The target was a Tir chaperone protein (CesT) family protein from Rhodocyclales.

Target sequence: MNATASSFANADFARFALSLDPGIIPSSTRSFALAFDDVSAQVVLSHDERQVLTEFFVADIAGLADARRDLVVKALLTLNASGLEGRPFVCGLDSRDFVTVHGQTPLAGLDTARFAESFDYLLRQARRVRELVGQLSFHNGGVTLVVPPAPTTGEQ

Starting minibinder sequence: RKYRLTEEEDREMRSLVRAIFPDISDEVLDDLLEKARDEAEEEGEDDWQDLLFLVFFAVADYENEN

Folding the sequences together gives this model.
């Protein structure tokens, strides 16, 4: 038996996830993960079950010196404040100081084509944020940052 | 042709850069903005978001070199 559809608590979210990939493996009853070489992502149904949140994990900055961490945080907040484009994304930190980039799309009427358009935009922004964080993280040049894993149960 | 910023867009771009790097001089910022616009033109048509990242990359490189 395929556990994918029955493992999601919301039927519309399950239908969407299966339309994206029939073999998709849930991370939880409301989420699944996607991985790329340079970033990782989690797709999460919001608590009110009205929004699909796509969150990219682009850099682990827990080990940065305070001055560099402050510079990175200031840059992320500045990007959030820029507010000039019609397609929003939000930069942040998760509880383990992983830099994140996320956006959301309504679940209602969501299909593969609508998701792919929004996802590709966010992925481009996530990759740009990762590059910027890399350049800001070291005094004398850029560096390849560790790609944080998407959250899993019992893991950091 | 270069991505052309309105006067308001130019002021906002400079304000965003100075939010991160408050001590950057006008002369350096002018040069880095021009560098970023030249790069955007060479890579094809860009929107505001593309230019913003190119500017931030240019400023970050400058600051790393001190």
């Amino acid at each position: 038996m395929n556990a994918t559809a029955s493992s999601f608590a919301n039927a519309d979210f399950a239908r969407f996830a299966l339309s994206l990939d029939p073999g998709i493996i849930p991370s939880s009853t409301r989420s699944f993960a996607l991985a790329f070489d340079d970033v990782s992502a989690q797709v999460v149904l919001s608590h009110d079950e009205r929004q699909v949140l796509t969150e990219f994990f682009v850099a682990d900055i827990a080990g940065l010196a305070d001055a560099r961490r402050d510079l990175v945080v200031k840059a992320l907040l500045t990007l959030n404040a820029s507010g000039l484009e019609g397609r929003p994304f939000v930069c942040g930190l998760d509880s383990r100081d992983f830099v994140t980039v996320h956006g959301q799309t309504p679940l209602a009427g969501l299909d593969t084509a609508r998701f792919a358009e929004s996802f590709d935009y966010l992925l481009r922004q996530a990759r740009r944020v990762r590059e910027l964080v890399g350049q800001l993280s070291f005094h004398n040049g850029g560096v390849t940052l560790v790609v944080p894993p998407a959250p899993t149960t019992g893991e950091q | 042709r270069k991505y052309r910023l309105t006067e308001e867009e130019d002021r906002e771009m400079r304000s965003l850069v100075r939010a991160i790097f408050p001590d950057i001089s006008d002369e350096v910022l002018d040069d880095l903005l021009e560098k970023a616009r030249d790069e955007a033109e060479e890579e094809g048509e860009d929107d505001w978001q593309d230019l913003l990242f190119l500017v931030f990359f240019a400023v970050a490189d400058y600051e790393n070199e001190n």

All structures, and all judgments of whether binding rose, fell or held steady, came from computation rather than measurement.

The first variant carried F21L, in the binder loop after helix 1, where the phenylalanine had rested against target L71. The replacement was predicted to be harmless, and the starting design remained the baseline. Leucine only grazed L71, suggesting that this contact contributed little or was offset by small shifts nearby, such as binder F56 reaching target A75.

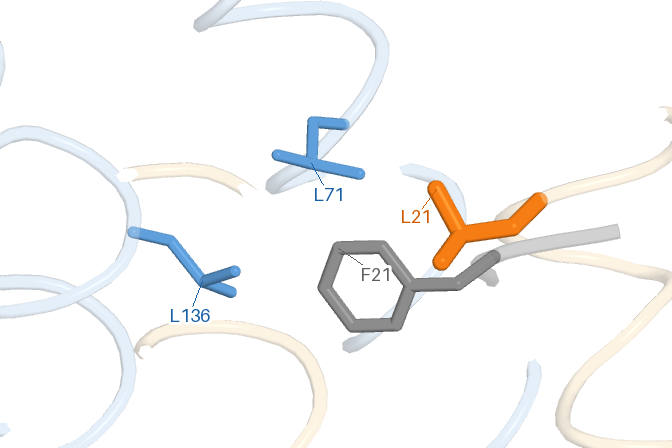
F21L near target L71 and L136, with the old side chain in gray, the new one in orange and target residues in blue. Dashes in these pictures mark polar contacts in a single prediction; the text goes by what most predictions agree on, which may be fewer bonds.

F56L and D61E were introduced together in binder helix 3. F56 had contacted target T78, L79 and L132, while D61 had only brushed target Q135. The pair was predicted to improve binding and became the baseline. L56 kept only the L132 contact, E61 remained marginal at Q135, and binder F21 now reached target L136. A smaller hydrophobic residue may have let the helix settle more closely, but the two replacements were not tested separately.

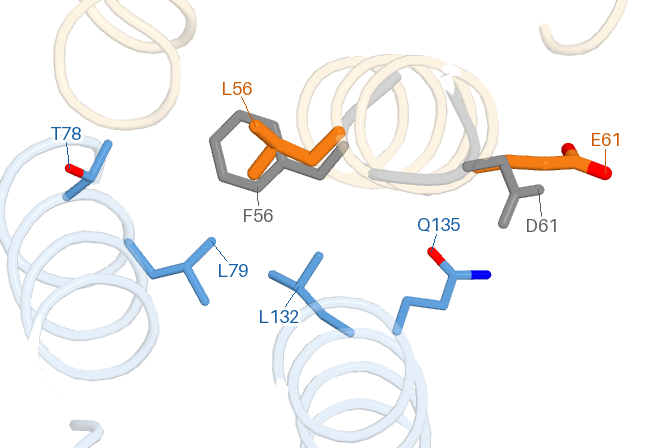
F56L and D61E with target T78, L79, L132 and Q135.

L16F enlarged a residue in binder helix 1 that lay against target T78. Predicted binding was essentially unchanged, and the leucine was kept. The ring retained T78 and extended to target A81 and S82, small residues that probably offered too little nonpolar surface to reward the extra bulk.

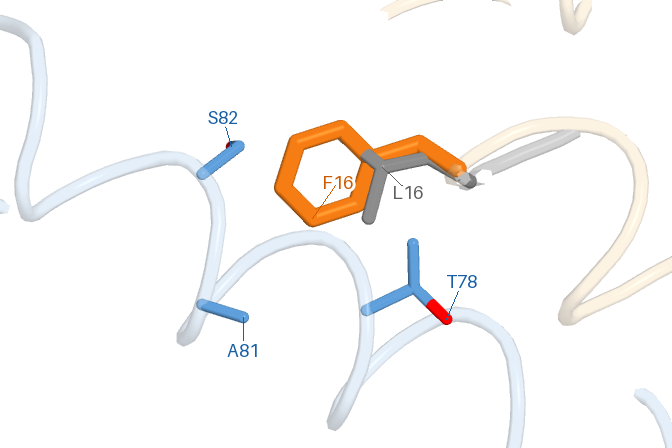
L16F beside target T78, A81 and S82.

The next variant combined V28A, in binder helix 2, with Q49W, in helix 3. V28 had no consistent target contact, whereas Q49 touched target F89 and hydrogen-bonded to Y121. Together they were predicted to be harmless, and neither was adopted. A28 stayed clear of the target, and W49 spread across target L79, S82, P88 and F89. The added burial may have been balanced by the loss of hydrogen bonds from position 49 to Y121 and from binder N64 to the backbone of target Q135.

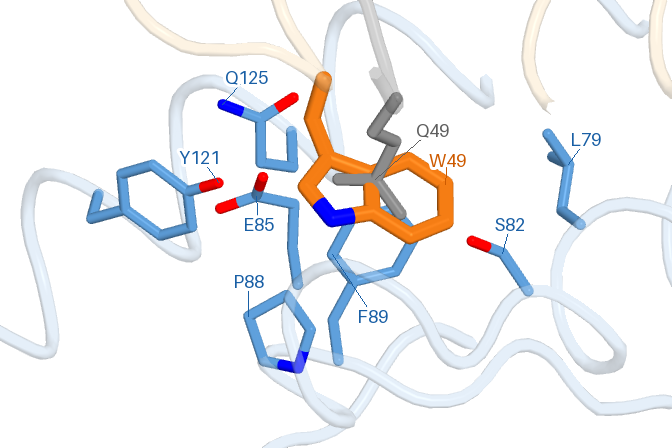
Q49W among target L79, S82, E85, P88, F89, Y121 and Q125.

I20T placed a hydroxyl group in binder helix 1, where isoleucine had contacted target A75 and T78. The variant matched the baseline in silico and was not carried forward. Threonine touched target K74 and A75 and hydrogen-bonded to T78, so a polar interaction plausibly made up for the reduced hydrophobic surface.

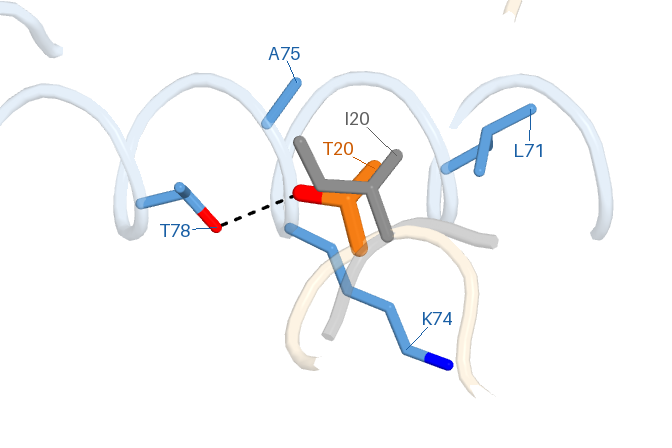
I20T with target L71, K74, A75 and T78.

Two binder loop residues were then changed by F21W and D47E. F21 had been leaning on target L136, and D47 had no persistent partner on the target. This variant outperformed the baseline in silico and replaced it. W21 spanned target L71 and L136, while E47 still made no stable contact. Binder L56 also reached target L79, and binder N64 hydrogen-bonded to target R68. An indole bridging leucines from separate target helices was a plausible source of the gain, although a contribution from D47E could not be excluded.

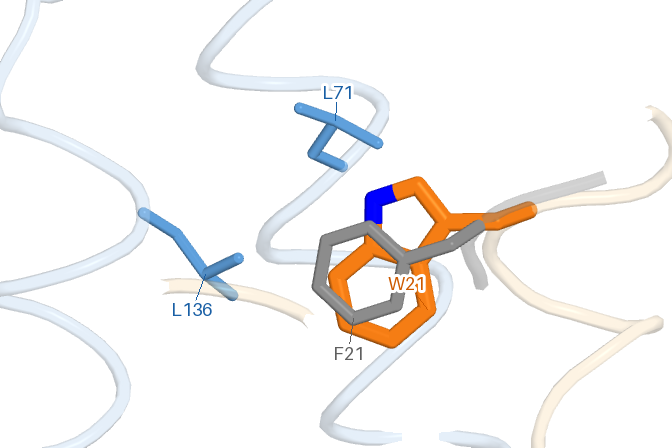
F21W with target L71 and L136.

A19Q lengthened a side chain in binder helix 1 that had made only glancing contact with target K74 and T78. It was predicted to leave binding about the same, so alanine stayed. Glutamine formed a hydrogen bond to T78, but those from binder Q49 to target Y121 and from binder N64 to target R68 disappeared, perhaps cancelling any benefit.

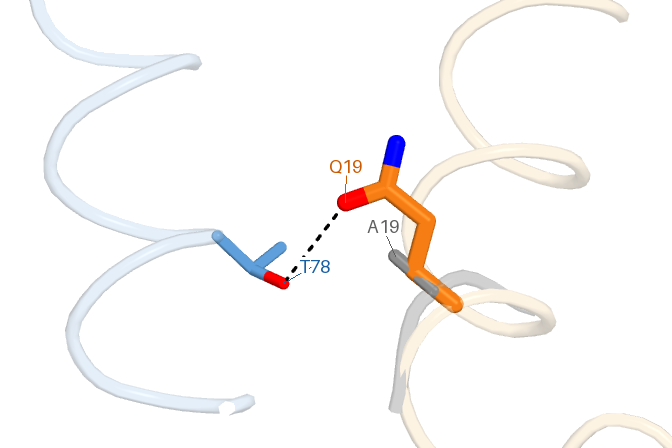
A19Q next to target T78.

F53L altered a central residue of binder helix 3, whose ring had sat among target L79, F89, R128 and V129. The replacement was predicted to be helpful and entered the baseline. Although smaller, leucine kept all these neighbors and added target Q125 and L132, which suggested that a branched aliphatic shape fitted the pocket better than a flat ring.

The surrounding polar contacts also rearranged. Binder E43 formed a salt bridge with target R128 as binder D50 lost its own, binder E45 hydrogen-bonded to target Q125, and the backbone of binder A19 bonded to target K74. Binder Q49 and N64 gave up their hydrogen bonds to target Y121 and R68, respectively.

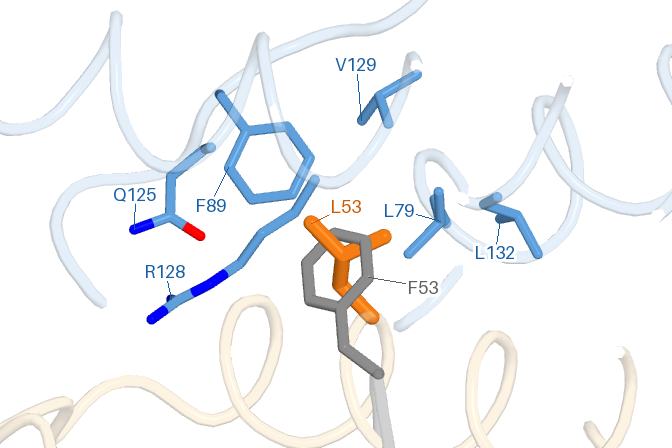
F53L among target L79, F89, Q125, R128, V129 and L132.

N64M was made near the end of binder helix 3, where asparagine hydrogen-bonded to both the backbone and side chain of target Q135 and touched F138. It was predicted to impair binding severely and was discarded. Methionine lay against target Q135 and H139 without those bonds. Its nonpolar side chain could not stand in for the amide, which had probably anchored this end of the helix.

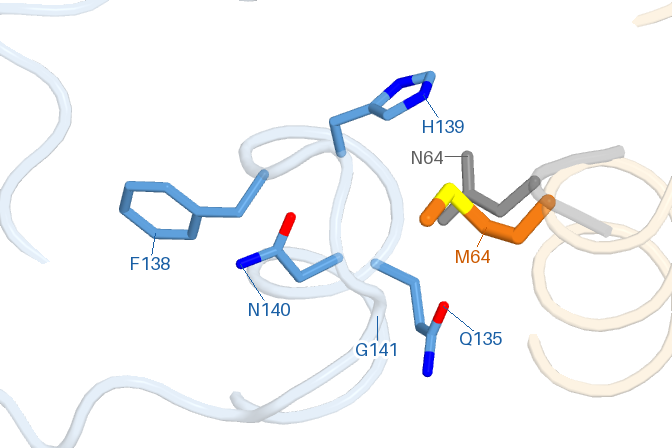
N64M near target Q135, F138, H139, N140 and G141.

E61N shortened and neutralized a residue in binder helix 3 that rested on target Q135. The change was predicted to be harmless, and the baseline kept its glutamate. Asparagine scarcely reached Q135, implying that neither this contact nor the negative charge mattered much.

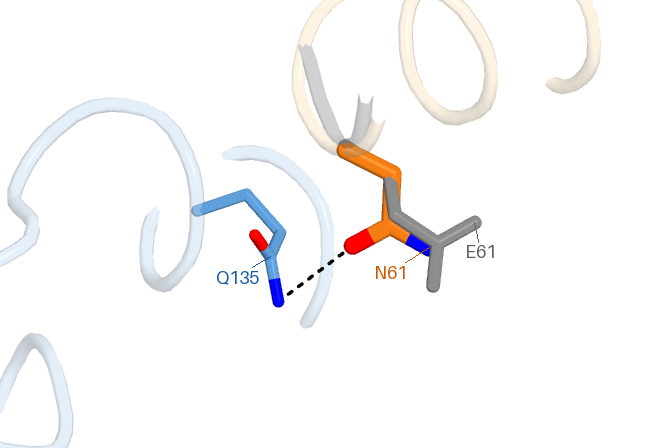
E61N beside target Q135.

E45Y was paired with L56V. Binder E45, in the loop before helix 3, had formed salt bridges with target R124 and R128 and a hydrogen bond with Q125, while binder L56 had contacted target L79 and L132. The combination underperformed in silico and was set aside. V56 retained both leucine contacts, but Y45 only skimmed the former partners of the glutamate. Binder E43 also lost its salt bridge to R128, although binder E39 gained one. Removing a carboxylate from this basic patch seemed the likelier cause, but the shorter valine, which is less suited to helices, may have contributed.

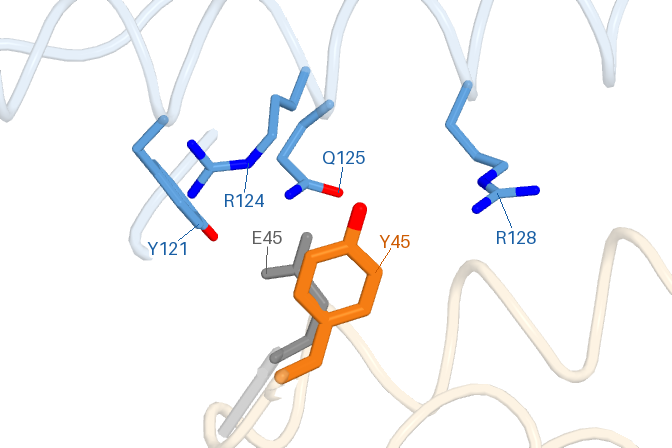
E45Y with target Y121, R124, Q125 and R128.

Q49Y and D50Q changed adjacent residues early in binder helix 3. In this baseline, Q49 hydrogen-bonded to the backbone of target L79 and F89 and touched P88 and F89, while D50 lay against target Y121 and hydrogen-bonded to it. The variant underperformed by a wide margin in silico, and both replacements were dropped. Y49 moved toward target S82, G83, R87 and P88, bonding to the G83 backbone, and Q50 bonded to target Q125 and R128. Binder L53 lost contact with target F89, and binder E45 lost its bond to Q125. The new hydrogen bonds apparently did not compensate for the disrupted ones, though the loss could not be assigned to either replacement alone.

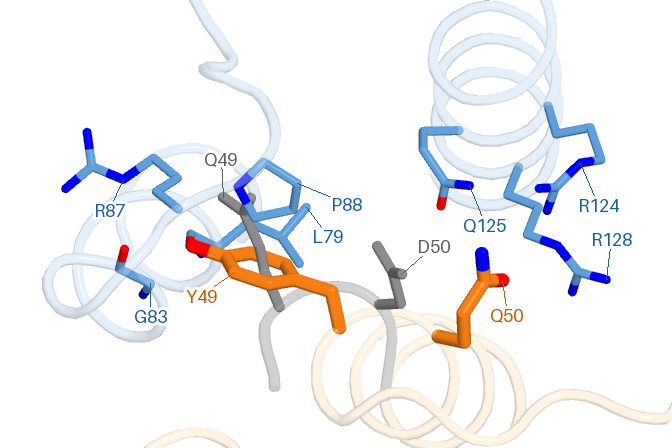
Q49Y and D50Q with target L79, G83, R87, P88, R124, Q125 and R128.

Q49M, made alone, exchanged the binder amide that bonded to the backbone of target L79 and F89 for a thioether of similar reach. It was predicted to be harmful and was not retained. Methionine contacted target L79, R87, P88 and F89 but made neither hydrogen bond, suggesting that filling the space was not enough.

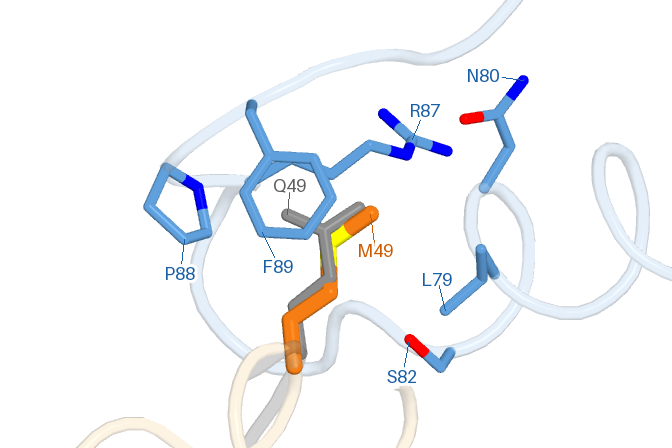
Q49M among target L79, N80, S82, R87, P88 and F89.

Q49I put a branched hydrophobic residue in place of the same backbone-bonding glutamine. The variant was predicted to impair binding, leaving the baseline as it was. Isoleucine touched only target L79 and F89, and the hydrogen bonds from binder A19 to target K74 and from binder E45 to target Q125 were lost. Loss of the amide was again a likely cause. The earlier tolerance of Q49W, alongside V28A, may have reflected a baseline in which Q49 had not yet formed these backbone bonds.

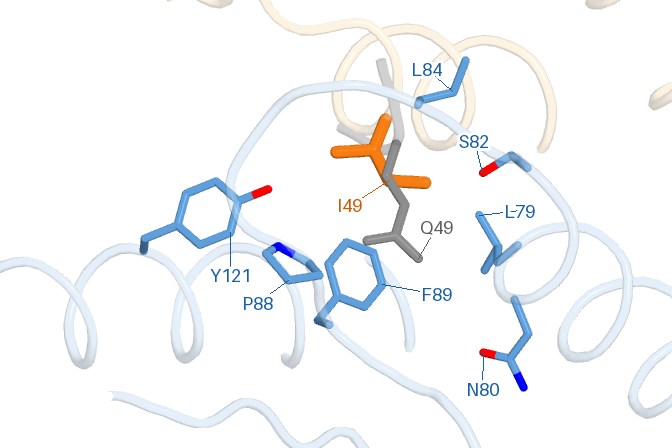
Q49I with target L79, N80, S82, L84, P88, F89 and Y121.

F57I replaced a ring in binder helix 3 that had been lying on target E131 and Q135. The replacement was predicted to improve binding and was adopted into the baseline. Isoleucine contacted target R128, E131 and L132, and binder A60 now met Q135. The compact side chain probably gained by reaching the hydrophobic L132, whereas the ring had covered mainly polar residues.

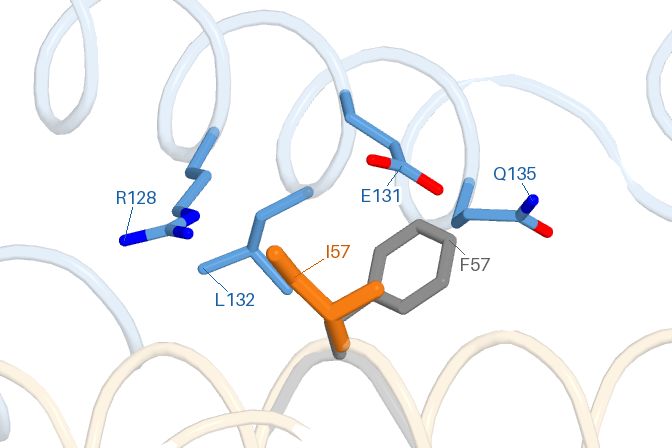
F57I with target R128, E131, L132 and Q135.

R1N removed a positively charged side chain at the binder's N terminus, which had no lasting contact with the target. The variant performed on a par with the baseline in silico and was not kept. Asparagine was likewise out of contact, consistent with a position outside the interface.

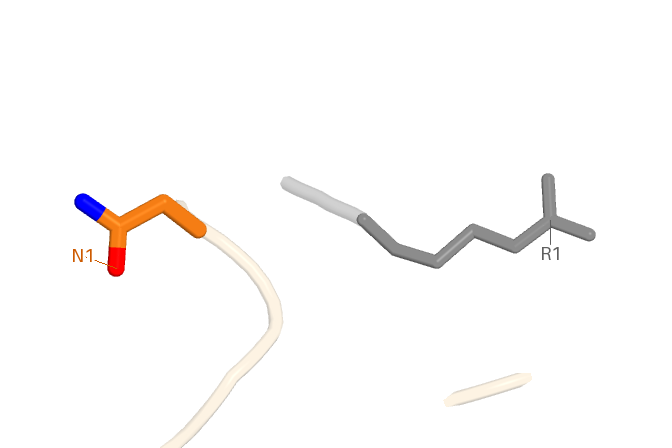
R1N, with the old binder laid onto the new pose and no target residue close enough to be drawn.

I20V trimmed the residue in binder helix 1 that contacted target K74, A75 and T78. It was predicted to be harmless, and isoleucine remained. Valine kept K74 and T78 but lost A75. As with threonine, a smaller side chain seemed sufficient here.

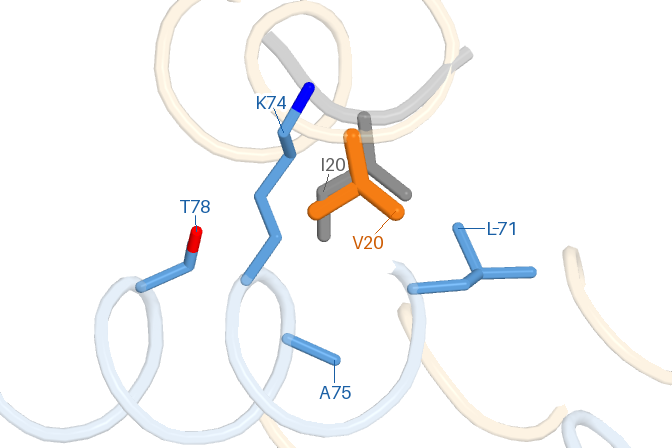
I20V near target L71, K74, A75 and T78.

The best design overall carried F21W, D47E, F53L, F56L, F57I and D61E. It outperformed the starting design by a large margin in silico, and its interface was predicted with confidence.

Final sequence: RKYRLTEEEDREMRSLVRAIWPDISDEVLDDLLEKARDEAEEEGEDEWQDLLLLVLIAVAEYENEN

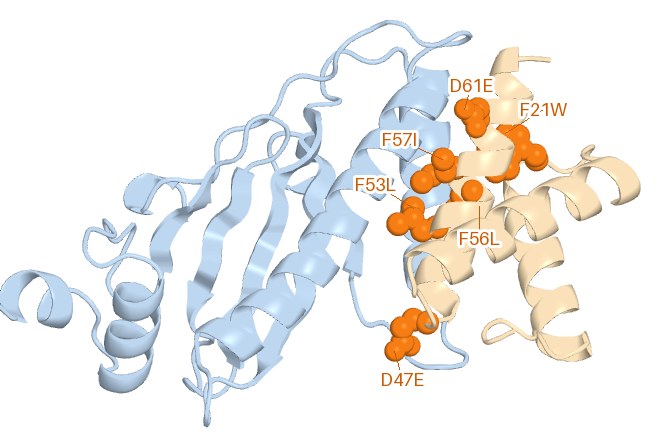
The final complex, with the target in pale blue, the binder in pale orange and side chains that differ from the start as orange spheres.

Taken together, the predictions favored a binder helix presenting medium-sized aliphatic side chains to the hydrophobic surface formed by target L79, F89, V129 and L132. Leucine at binder position 53 and isoleucine at 57 each did better than phenylalanine. Leucine at 56, and tryptophan at 21 near target L136, were also favored, though each arrived with a second replacement.

Around this core, the predictions favored specific polar partners: glutamine at binder position 49 for the backbone of target L79 and F89, and asparagine at 64 for target Q135. With less direct evidence, they also favored acidic residues at binder positions 43 and 45 for target R124 and R128, and aspartate at 50 for target Y121. Binder positions 1, 16, 19, 20 and 61 tolerated the replacements tried, with no predicted gain from any of them alone. The changes to avoid were aromatic bulk at 53 and 57 and the exchange of well-placed hydrogen-bonding side chains for hydrophobic ones, particularly at 49 and 64.